# Designing an antibody Fv against glycine cleavage system H protein

The target is glycine cleavage system H protein from Methylacidiphilum infernorum.

Target sequence: MNIPSDRLYTDTHEWVNVSGDVATVGITEHAQRELSDIVYIELPKVGERFNQKAVVGVVESVKAASDLYAPVSGEILAVNTQLVEQPSLINSNPYGEGWIFKMKMTNPDELSSLKDAEAYQELLQDKE

Starting Fv, with VH and VL each numbered sequentially: VH: EVQLVESGGGLVRPGRSLRLSCTVSGFPFRFPPISWVRQAPGKGLEWISFIGNKARGGTKEYAASVKGRFTISRDDSKNIAYLQMNSLKTEDTAVYYCTRLMVLRYNGERTFIMGVWGQGTTVTVSS VL: DIQMTQSPSSLSASVGDRVTITCRTSQDISDYLAWYQQKPGKAPKLLIFDASTLYTGVPSRFSGSGSGTVFTLTISSLQPEDFAAYYCQQYYDTSWTFGQGTRLEIK

In silico complex, binder last:
């Protein structure tokens, strides 16, 4: 299971890659495997503000719909509209082209509540 | 990946009916919101109908120009949306496009934008 | 219904020119505005949504600006493939409306 060490993770299977005050967010390899083929996405609106753990969107697969949660409080800076036509990028490249949204963090201290790769791997093992 | 193909266009006399289909290709899936837009020869674009997905109540909306005559529906098991056009008039002559909507969430509400368009099907209403 | 008025209705320009198309609305629609390109015989394509956000695959020479009642689409360096009709569309209310269109002809 690929769990890159260069980013942080949530209990709800979002990954967060931080550069300055900007967080890039997607779902993990584990999450896309559990969902199977992804066919539809609801994206947040650019400029919308969210508190940590608020629902920002929806990922829908052939089997189920899953809420996407804000990993940190902030404002949406960008959304990946390529996923509108090619939602399967989340399956094939979850850590790269499968990114979903970017946020400007308003409370960077919230990053301390997120998991590094080792802690996230422990989370997955405890649930197996 | 996601494609839309309209079908069912043709030549029809005024007062008659015609049913358009919009087939959404991909894996078996839950259907996003769908809209129909038409364009009369040499004219601009006119939105005519919208249907939300089943999970959100399947809300239907119509432009005033077609309300009462056209009915939008969907069959998620077949990945098809329909536009039933009754009491057709010569003014209904147009290319009919279906669109798959991009959905943005804003403060708990949804906004819909026509992100993916089909190639269109031509309806000609003539005596 | 929210009325959408585009200007100019048509215009001619040369490759490399900067082109601006304006859309005026009959009421404040915030930033709930999209721009579409339609080439002859083809389906429309989404260019810009939320007034200024580029859709996937759209060249960076396209840009949008404005909010409220006045919006612009700008092509910074016109290319031969930009010959098309351009439409603005509001999605502020449930009765979506388009502008009348602008035909862009390349000299």
């Amino acid at each position: 299971m690929n769990i890159p060490s260069d980013r942080l993770y949530t209990d709800t299977h979002e990954w967060v890659n931080v550069s300055g005050d900007v967080a890039t967010v997607g779902i993990t390899e584990h999450a896309q495997r559990e969902l199977s083929d992804i066919v539809y996405i609801e994206l947040p609106k650019v400029g919308e503000r969210f508190n940590q753990k608020a629902v920002v969107g929806v990922v829908e697969s052939v089997k189920a719909a899953s809420d996407l949660y804000a990993p940190v409080s902030g404002e949406i800076l960008a959304v990946n509209t390529q996923l509108v036509e090619q939602p399967s990028l989340i399956n094939s490249n979850p850590y790269g082209e499968g990114w979903i949204f970017k946020m400007k963090m308003t409370n960077p201290d919230e990053l301390s509540s997120l998991k590094d790769a080792e802690a996230y791997q422990e989370l997955l093992q405890d649930k197996e | 990946e996601v494609q839309l193909v309209e079908s069912g266009g043709g030549l029809v006399r005024p007062g008659r009916s015609l049913r358009l289909s919009c087939t959404v290709s991909g894996f078996p899936f839950r259907f996003p919101p769908i809209s129909w837009v038409r364009q009369a020869p040499g004219k601009g674009l006119e939105w005519i109908s919208f249907i939300g997905n089943k999970a959100r109540g399947g809300t239907k909306e119509y432009a005033a120009s077609v309300k009462g005559r056209f009915t939008i529906s969907r069959d998620d098991s077949k990945n098809i949306a329909y536009l039933q056009m009754n009491s057709l008039k010569t003014e209904d002559t147009a290319v009919y496009y279906c669109t798959r909507l991009m959905v943005l969430r804003y403060n708990g509400e949804r906004t819909f934008i026509m992100g993916v368009w089909g190639q269109g099907t031509t309806v000609t209403v003539s005596s | 219904d929210i009325q959408m008025t585009q200007s100019p209705s048509s215009l001619s320009a040369s490759v490399g020119d900067r082109v601006t198309i304006t859309c005026r609305t009959s009421q404040d629609i915030s930033d709930y505005l999209a721009w579409y390109q339609q080439k002859p015989g083809k389906a429309p394509k989404l260019l810009i949504f939320d007034a200024s956000t580029l859709y996937t695959g759209v060249p960076s020479r396209f840009s949008g600006s404005g909010s409220g009642t006045v919006f612009t689409l700008t092509i910074s360096s016109l290319q031969p493939e930009d010959f098309a009709a351009y439409y603005c569309q509001q999605y502020y209310d449930t009765s979506w409306t388009f502008g009348q269109g602008t035909r862009l002809e390349i000299k």

All structures here are modeled, and every verdict on binding is a prediction drawn from them, not a measurement.

## VH L104I

If VH L104I were the only difference from the starting design, would predicted binding stay the same? No, it rises sharply, and this mutant becomes the incumbent, the design to beat.

In CDR-H3, VH L104 packs against target L43, whereas isoleucine lies against target K45. VH V2 and M102 gain contacts with target E85 and T81, respectively, while VL Y32 loosens from K45. Isoleucine favors an extended backbone, which may help its neighbors hydrogen-bond to the target's backbone.

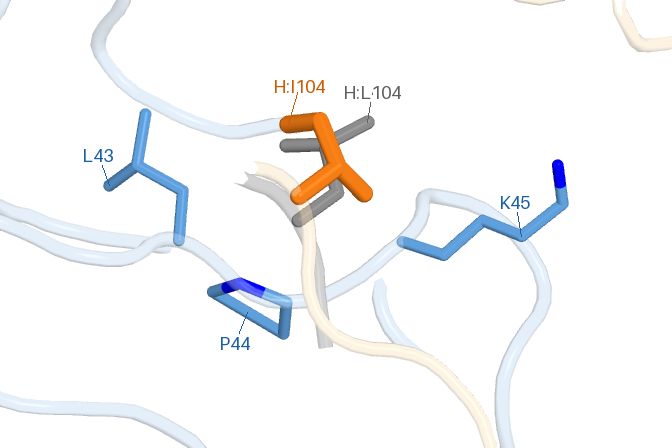
VH L104I beside target L43, P44 and K45, with the old side chain gray, the new one orange and target residues blue. The close-ups each come from a single predicted structure, whose polar contacts are dashed; the description keeps to bonds found in a majority of the models.

## VH F27V and Y106D

Is predicted binding better after VH F27V and Y106D, or not? It is far worse, so the incumbent stays.

VH F27 in CDR-H1 rests on target V39, and VH Y106 in CDR-H3 on target K45 and E48. The mutant has no reliable modeled pose. Losing both rings, or placing an acid near E48, could be responsible.

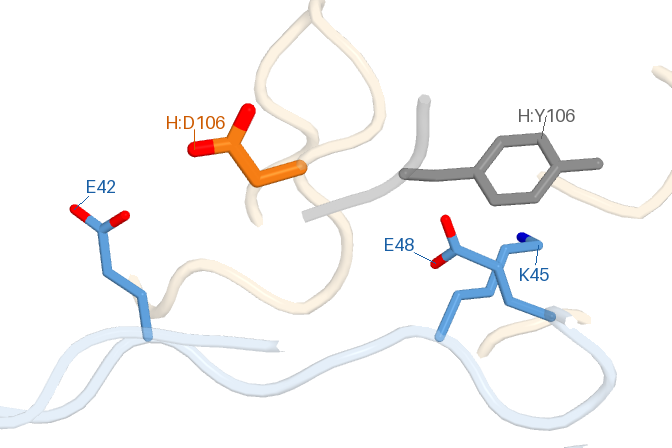
VH Y106D laid onto the earlier design's pose, with target E42, K45 and E48.

## VH I104L, VL Y32F and VL Y55K

Assume VH I104L, VL Y32F and VL Y55K are introduced. Is binding predicted to drop? Yes, steeply.

The model cannot place this mutant confidently. It undoes the helpful isoleucine and removes VL Y55, a CDR-L2 residue that packs on target T81 and E85 and hydrogen-bonds to E85. VL Y32 only grazes target K45, so the other substitutions are likelier causes.

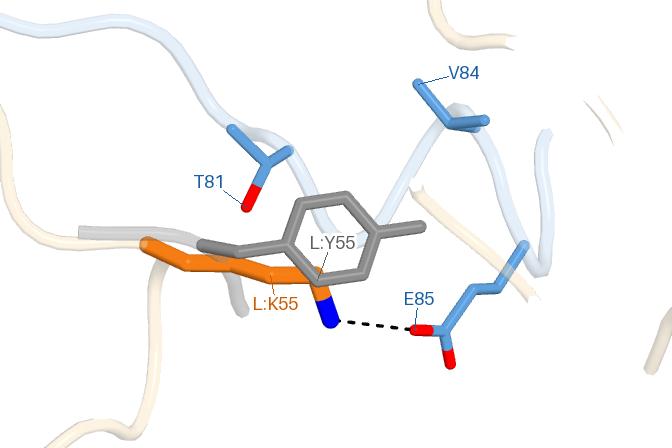
VL Y55K with target T81, V84 and E85.

## VH T111I and VL S95P

With VH T111I and VL S95P as the only differences from the incumbent, would predicted binding be unchanged? No, it increases, and both substitutions are kept.

Neither original residue touches the target steadily. VH I111 in CDR-H3 just brushes target K45, and VL P95 in CDR-L3 stays clear. VH F27 and N107 even lose contacts, so the interface does not explain the gain. Proline may stiffen its loop.

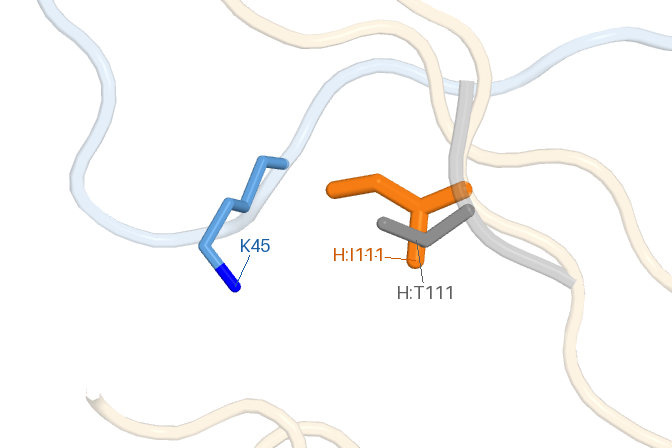
VH T111I near target K45.

## VH R30E and M102A

Do VH R30E and M102A improve predicted binding, or not? They make it much worse.

VH R30 in CDR-H1 forms a salt bridge with target E60, which glutamate cannot do. In CDR-H3, VH M102 covers target T81 and V84, but alanine reaches only V84. Either loss could matter.

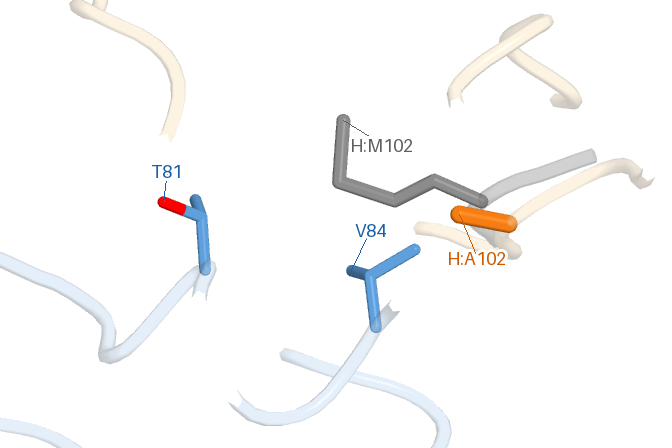
VH M102A with target T81 and V84.

## VH R105D and G115S

Suppose CDR-H3 takes VH R105D and G115S. Is binding predicted to fall? Yes, by a wide margin.

VH R105 forms a salt bridge with target E42 and packs on target G57 and V58. Aspartate keeps the backbone bond to target L43 but loses that packing and sets a negative charge beside E42. VH residue 115 makes only glancing contact either way, so the charge reversal is the likelier cause.

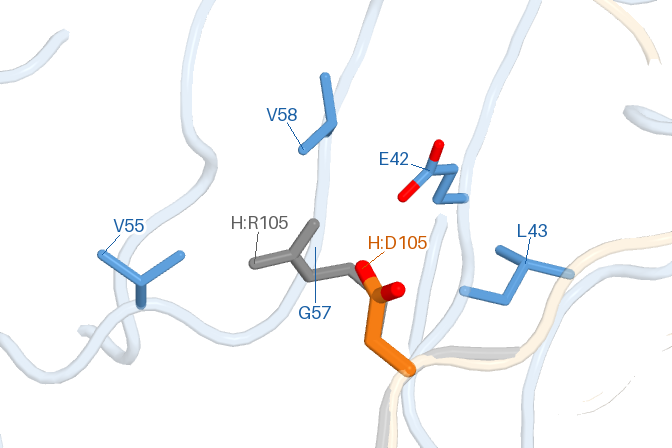
VH R105D with target E42, L43, V55, G57 and V58.

## VH R56H, VL Y32W and VL F49S

Would predicted binding hold steady with VH R56H, VL Y32W and VL F49S? No, it falls a long way.

No dependable pose emerges. VH R56 in CDR-H2 forms salt bridges with target E42 and E60, which a mostly neutral histidine is unlikely to sustain. Serine removes the VL F49 framework ring from target T81, and tryptophan adds bulk near target K45. Their effects cannot be separated.

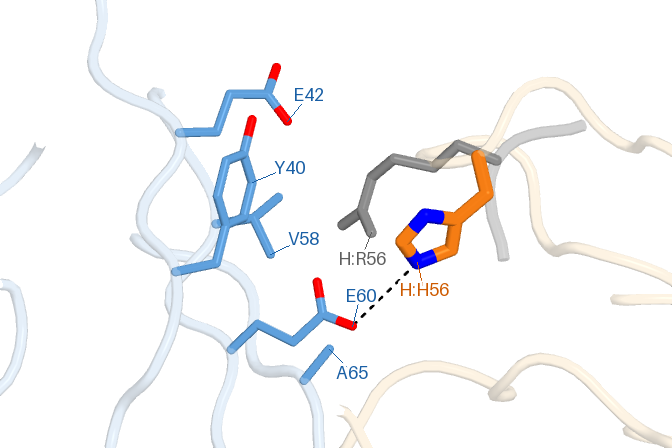
VH R56H with target Y40, E42, V58, E60 and A65.

## VH P28L, R30Y and I104F

Is predicted binding stronger after VH P28L, R30Y and I104F, or not? It is far weaker.

In the incumbent, VH P28 in CDR-H1 touches target V39, VH R30 pairs with target E60, and VH I104 sits against target L43 and K45. The mutant's pose is too uncertain to read, though lost charge, a looser loop or crowding by phenylalanine could each contribute.

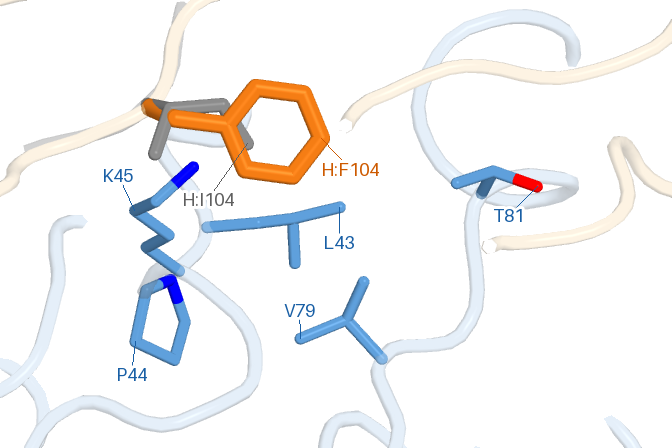
VH I104F with target L43, P44, K45, V79 and T81.

## VH M102T, VH I104L and VL D31N

Assume VH M102T, VH I104L and VL D31N are made together. Is binding predicted to decline? Yes, greatly.

VH T102 keeps target V84 but misses T81, and VH L104 keeps target K45 but leaves L43. In CDR-L1, VL N31 trades aspartate's salt bridge with K45 for hydrogen bonds to K45 and the backbone of target V46. New contacts elsewhere around K45 and V46 apparently fail to compensate. Since leucine also reaches K45 here, that contact alone seems not to explain isoleucine's advantage.

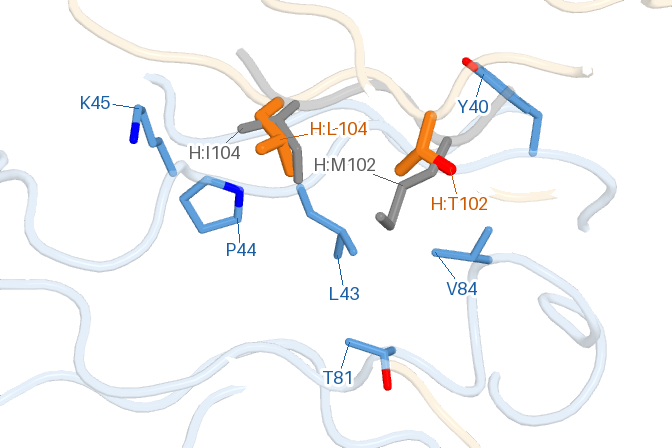
VH I104L and M102T with target Y40, L43, P44, K45, T81 and V84.

## VH N53R

If VH N53R were the only change, would predicted binding remain the same? Yes, roughly, and the incumbent stands.

VH N53 in CDR-H2 skims target Y40. Arginine packs on that ring and forms a salt bridge with target E60. E60 already pairs with VH R30 and R56, so another partner may add little.

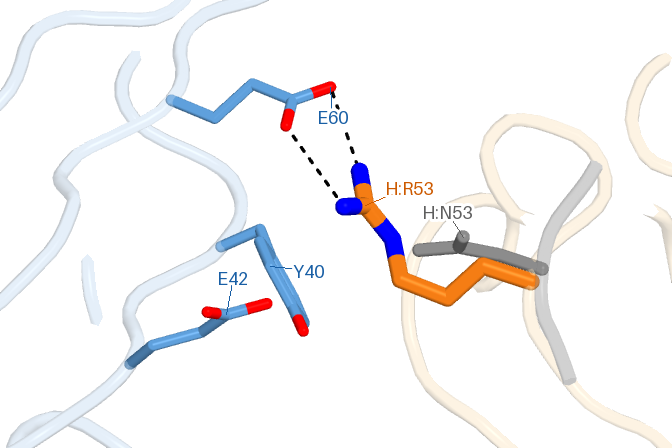
VH N53R with target Y40, E42 and E60.

## VH N53R, VH A55K and VL T53N

Is predicted binding better after VH N53R, VH A55K and VL T53N, or not? Better, yes, and all three carry forward.

VH R53 again meets target Y40 and E60. VH K55 also pairs with E60, where alanine had no steady contact, although VH R56 lets go of target E42. In CDR-L2, VL N53 packs on target V46, which threonine only grazed. Because VH N53R alone changes little, the gain probably needs at least one of its companions.

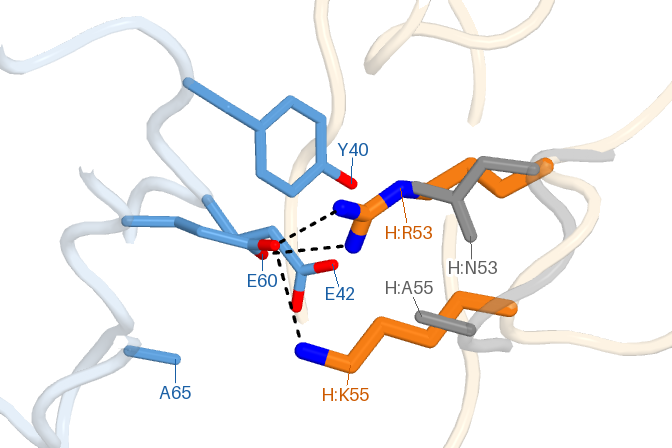
VH N53R and A55K with target Y40, E42, E60 and A65.

## VL Y32W and Y55G

Suppose VL Y32W and Y55G are introduced. Is binding predicted to drop? Yes, it weakens.

VL residue 32 hardly touches target K45 with either ring. Glycine at VL 55 gives up tyrosine's hydrogen bond to target E85 and most of its packing, while VL T56 swaps packing on target T81 for a hydrogen bond. Losing VL Y55 is the more plausible cause.

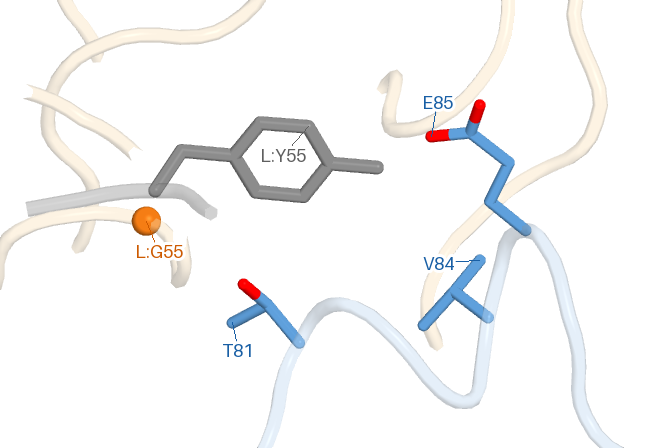
VL Y55G with target T81, V84 and E85.

## VH I34M

Would VH I34M alone leave predicted binding where it is? Yes, about level, so it is not adopted.

Neither side chain at this CDR-H1 position contacts the target steadily. VH F29 takes over from P28 against target V39, apparently an even trade.

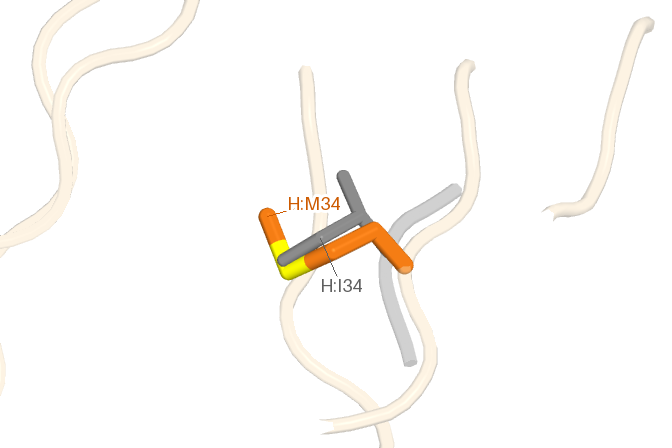
VH I34M, with no target residue close enough to draw.

## VL D93S

Does VL D93S improve predicted binding, or not? It makes little difference and is left out.

This CDR-L3 position has no lasting target contact as aspartate or serine. VH R30 gains a hydrogen bond to the backbone of target S61, without evident benefit.

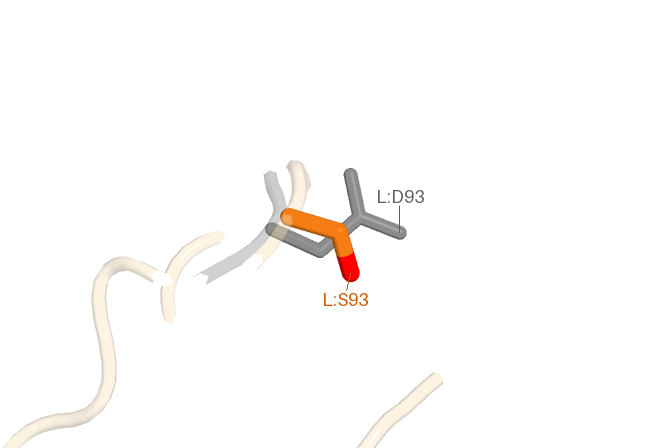
VL D93S, with no target residue near enough to show.

## VH F29L and G115A

Assume VH F29L and G115A are introduced. Is binding predicted to drop? No, it is predicted to rise, and this mutant becomes the incumbent.

VH residue 29 has no steady target contact before or after, and VH 115 shifts from brushing target E85 to brushing V84. Elsewhere, VH R105 and N107 regain backbone hydrogen bonds to target K45 and E48, respectively, and VH I111 packs on K45, while VH V2 and F27 lose contacts. The pair may act indirectly, by seating CDR-H3 better.

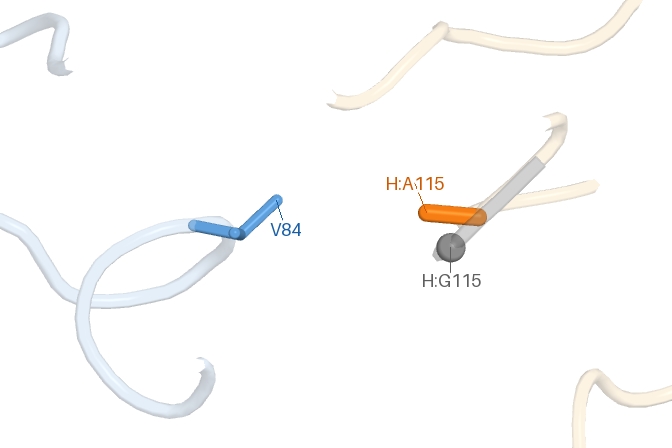
VH G115A near target V84.

## VH V116L

If VH V116L were the only difference from the incumbent, would predicted binding remain the same? Yes, approximately, so valine stays.

Both side chains at this CDR-H3 position pack on target E85. VH R100 and VL Y55 gain contacts with the same helix, but VH I111 leaves target K45, and these shifts may cancel.

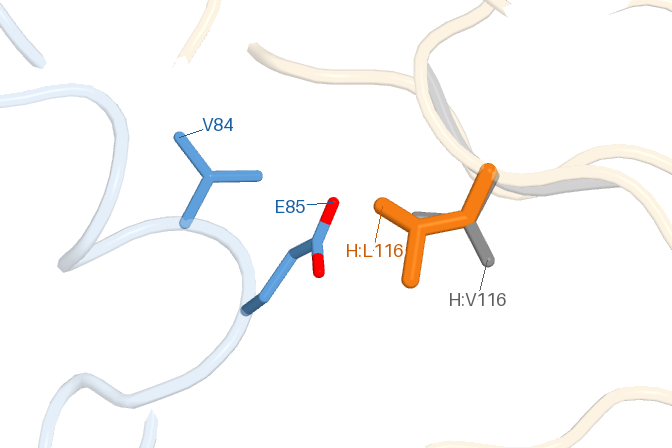
VH V116L with target V84 and E85.

## What the predictions favor

The best design carries VH F29L, N53R, A55K, L104I, T111I and G115A, with VL T53N and S95P. Its modeled interface is confident, and it is predicted to bind far better than the starting Fv.

Final sequence: VH: EVQLVESGGGLVRPGRSLRLSCTVSGFPLRFPPISWVRQAPGKGLEWISFIGRKKRGGTKEYAASVKGRFTISRDDSKNIAYLQMNSLKTEDTAVYYCTRLMVIRYNGERIFIMAVWGQGTTVTVSS VL: DIQMTQSPSSLSASVGDRVTITCRTSQDISDYLAWYQQKPGKAPKLLIFDASNLYTGVPSRFSGSGSGTVFTLTISSLQPEDFAAYYCQQYYDTPWTFGQGTRLEIK

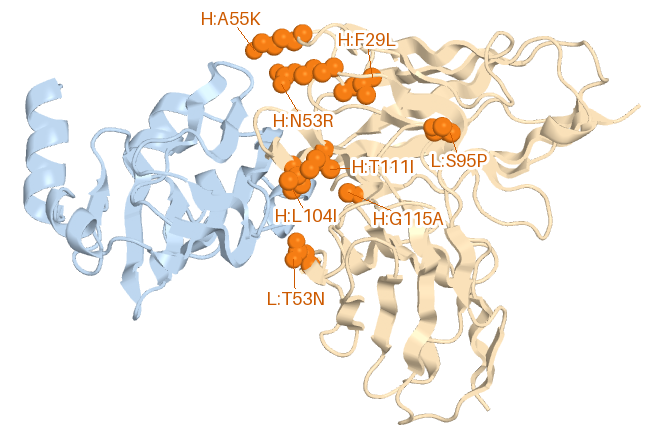
The final complex, with the target pale blue, the Fv pale orange and side chains that differ from the start as orange spheres.

The predictions favor a CDR-H3 whose VH V103 and R105 hydrogen-bond to the target backbone at L43 and K45. Between them, isoleucine at VH 104 is the only substitution that improves predicted binding when tested alone.

Charges should complement the target. Its E42 suits VH R105 and R110, its E60 suits basic residues such as VH R53, and its K45 suits VL D31 and D50. An extra salt bridge does not guarantee a gain, however.

Nonpolar and aromatic side chains supply the packing: VH P28 and F31 around target V39 and Y40, VH Y106 on target K45 and E48, and VH M102, VL F49 and VL Y55 along the target's T81 to E85 helix.

The predictions argue against acids facing target E42 or E60, leucine or phenylalanine at VH 104, and removing the large side chains on that helix. Apart from the leucine comparison, these warnings rest on mutants with several substitutions, so each remains an inference.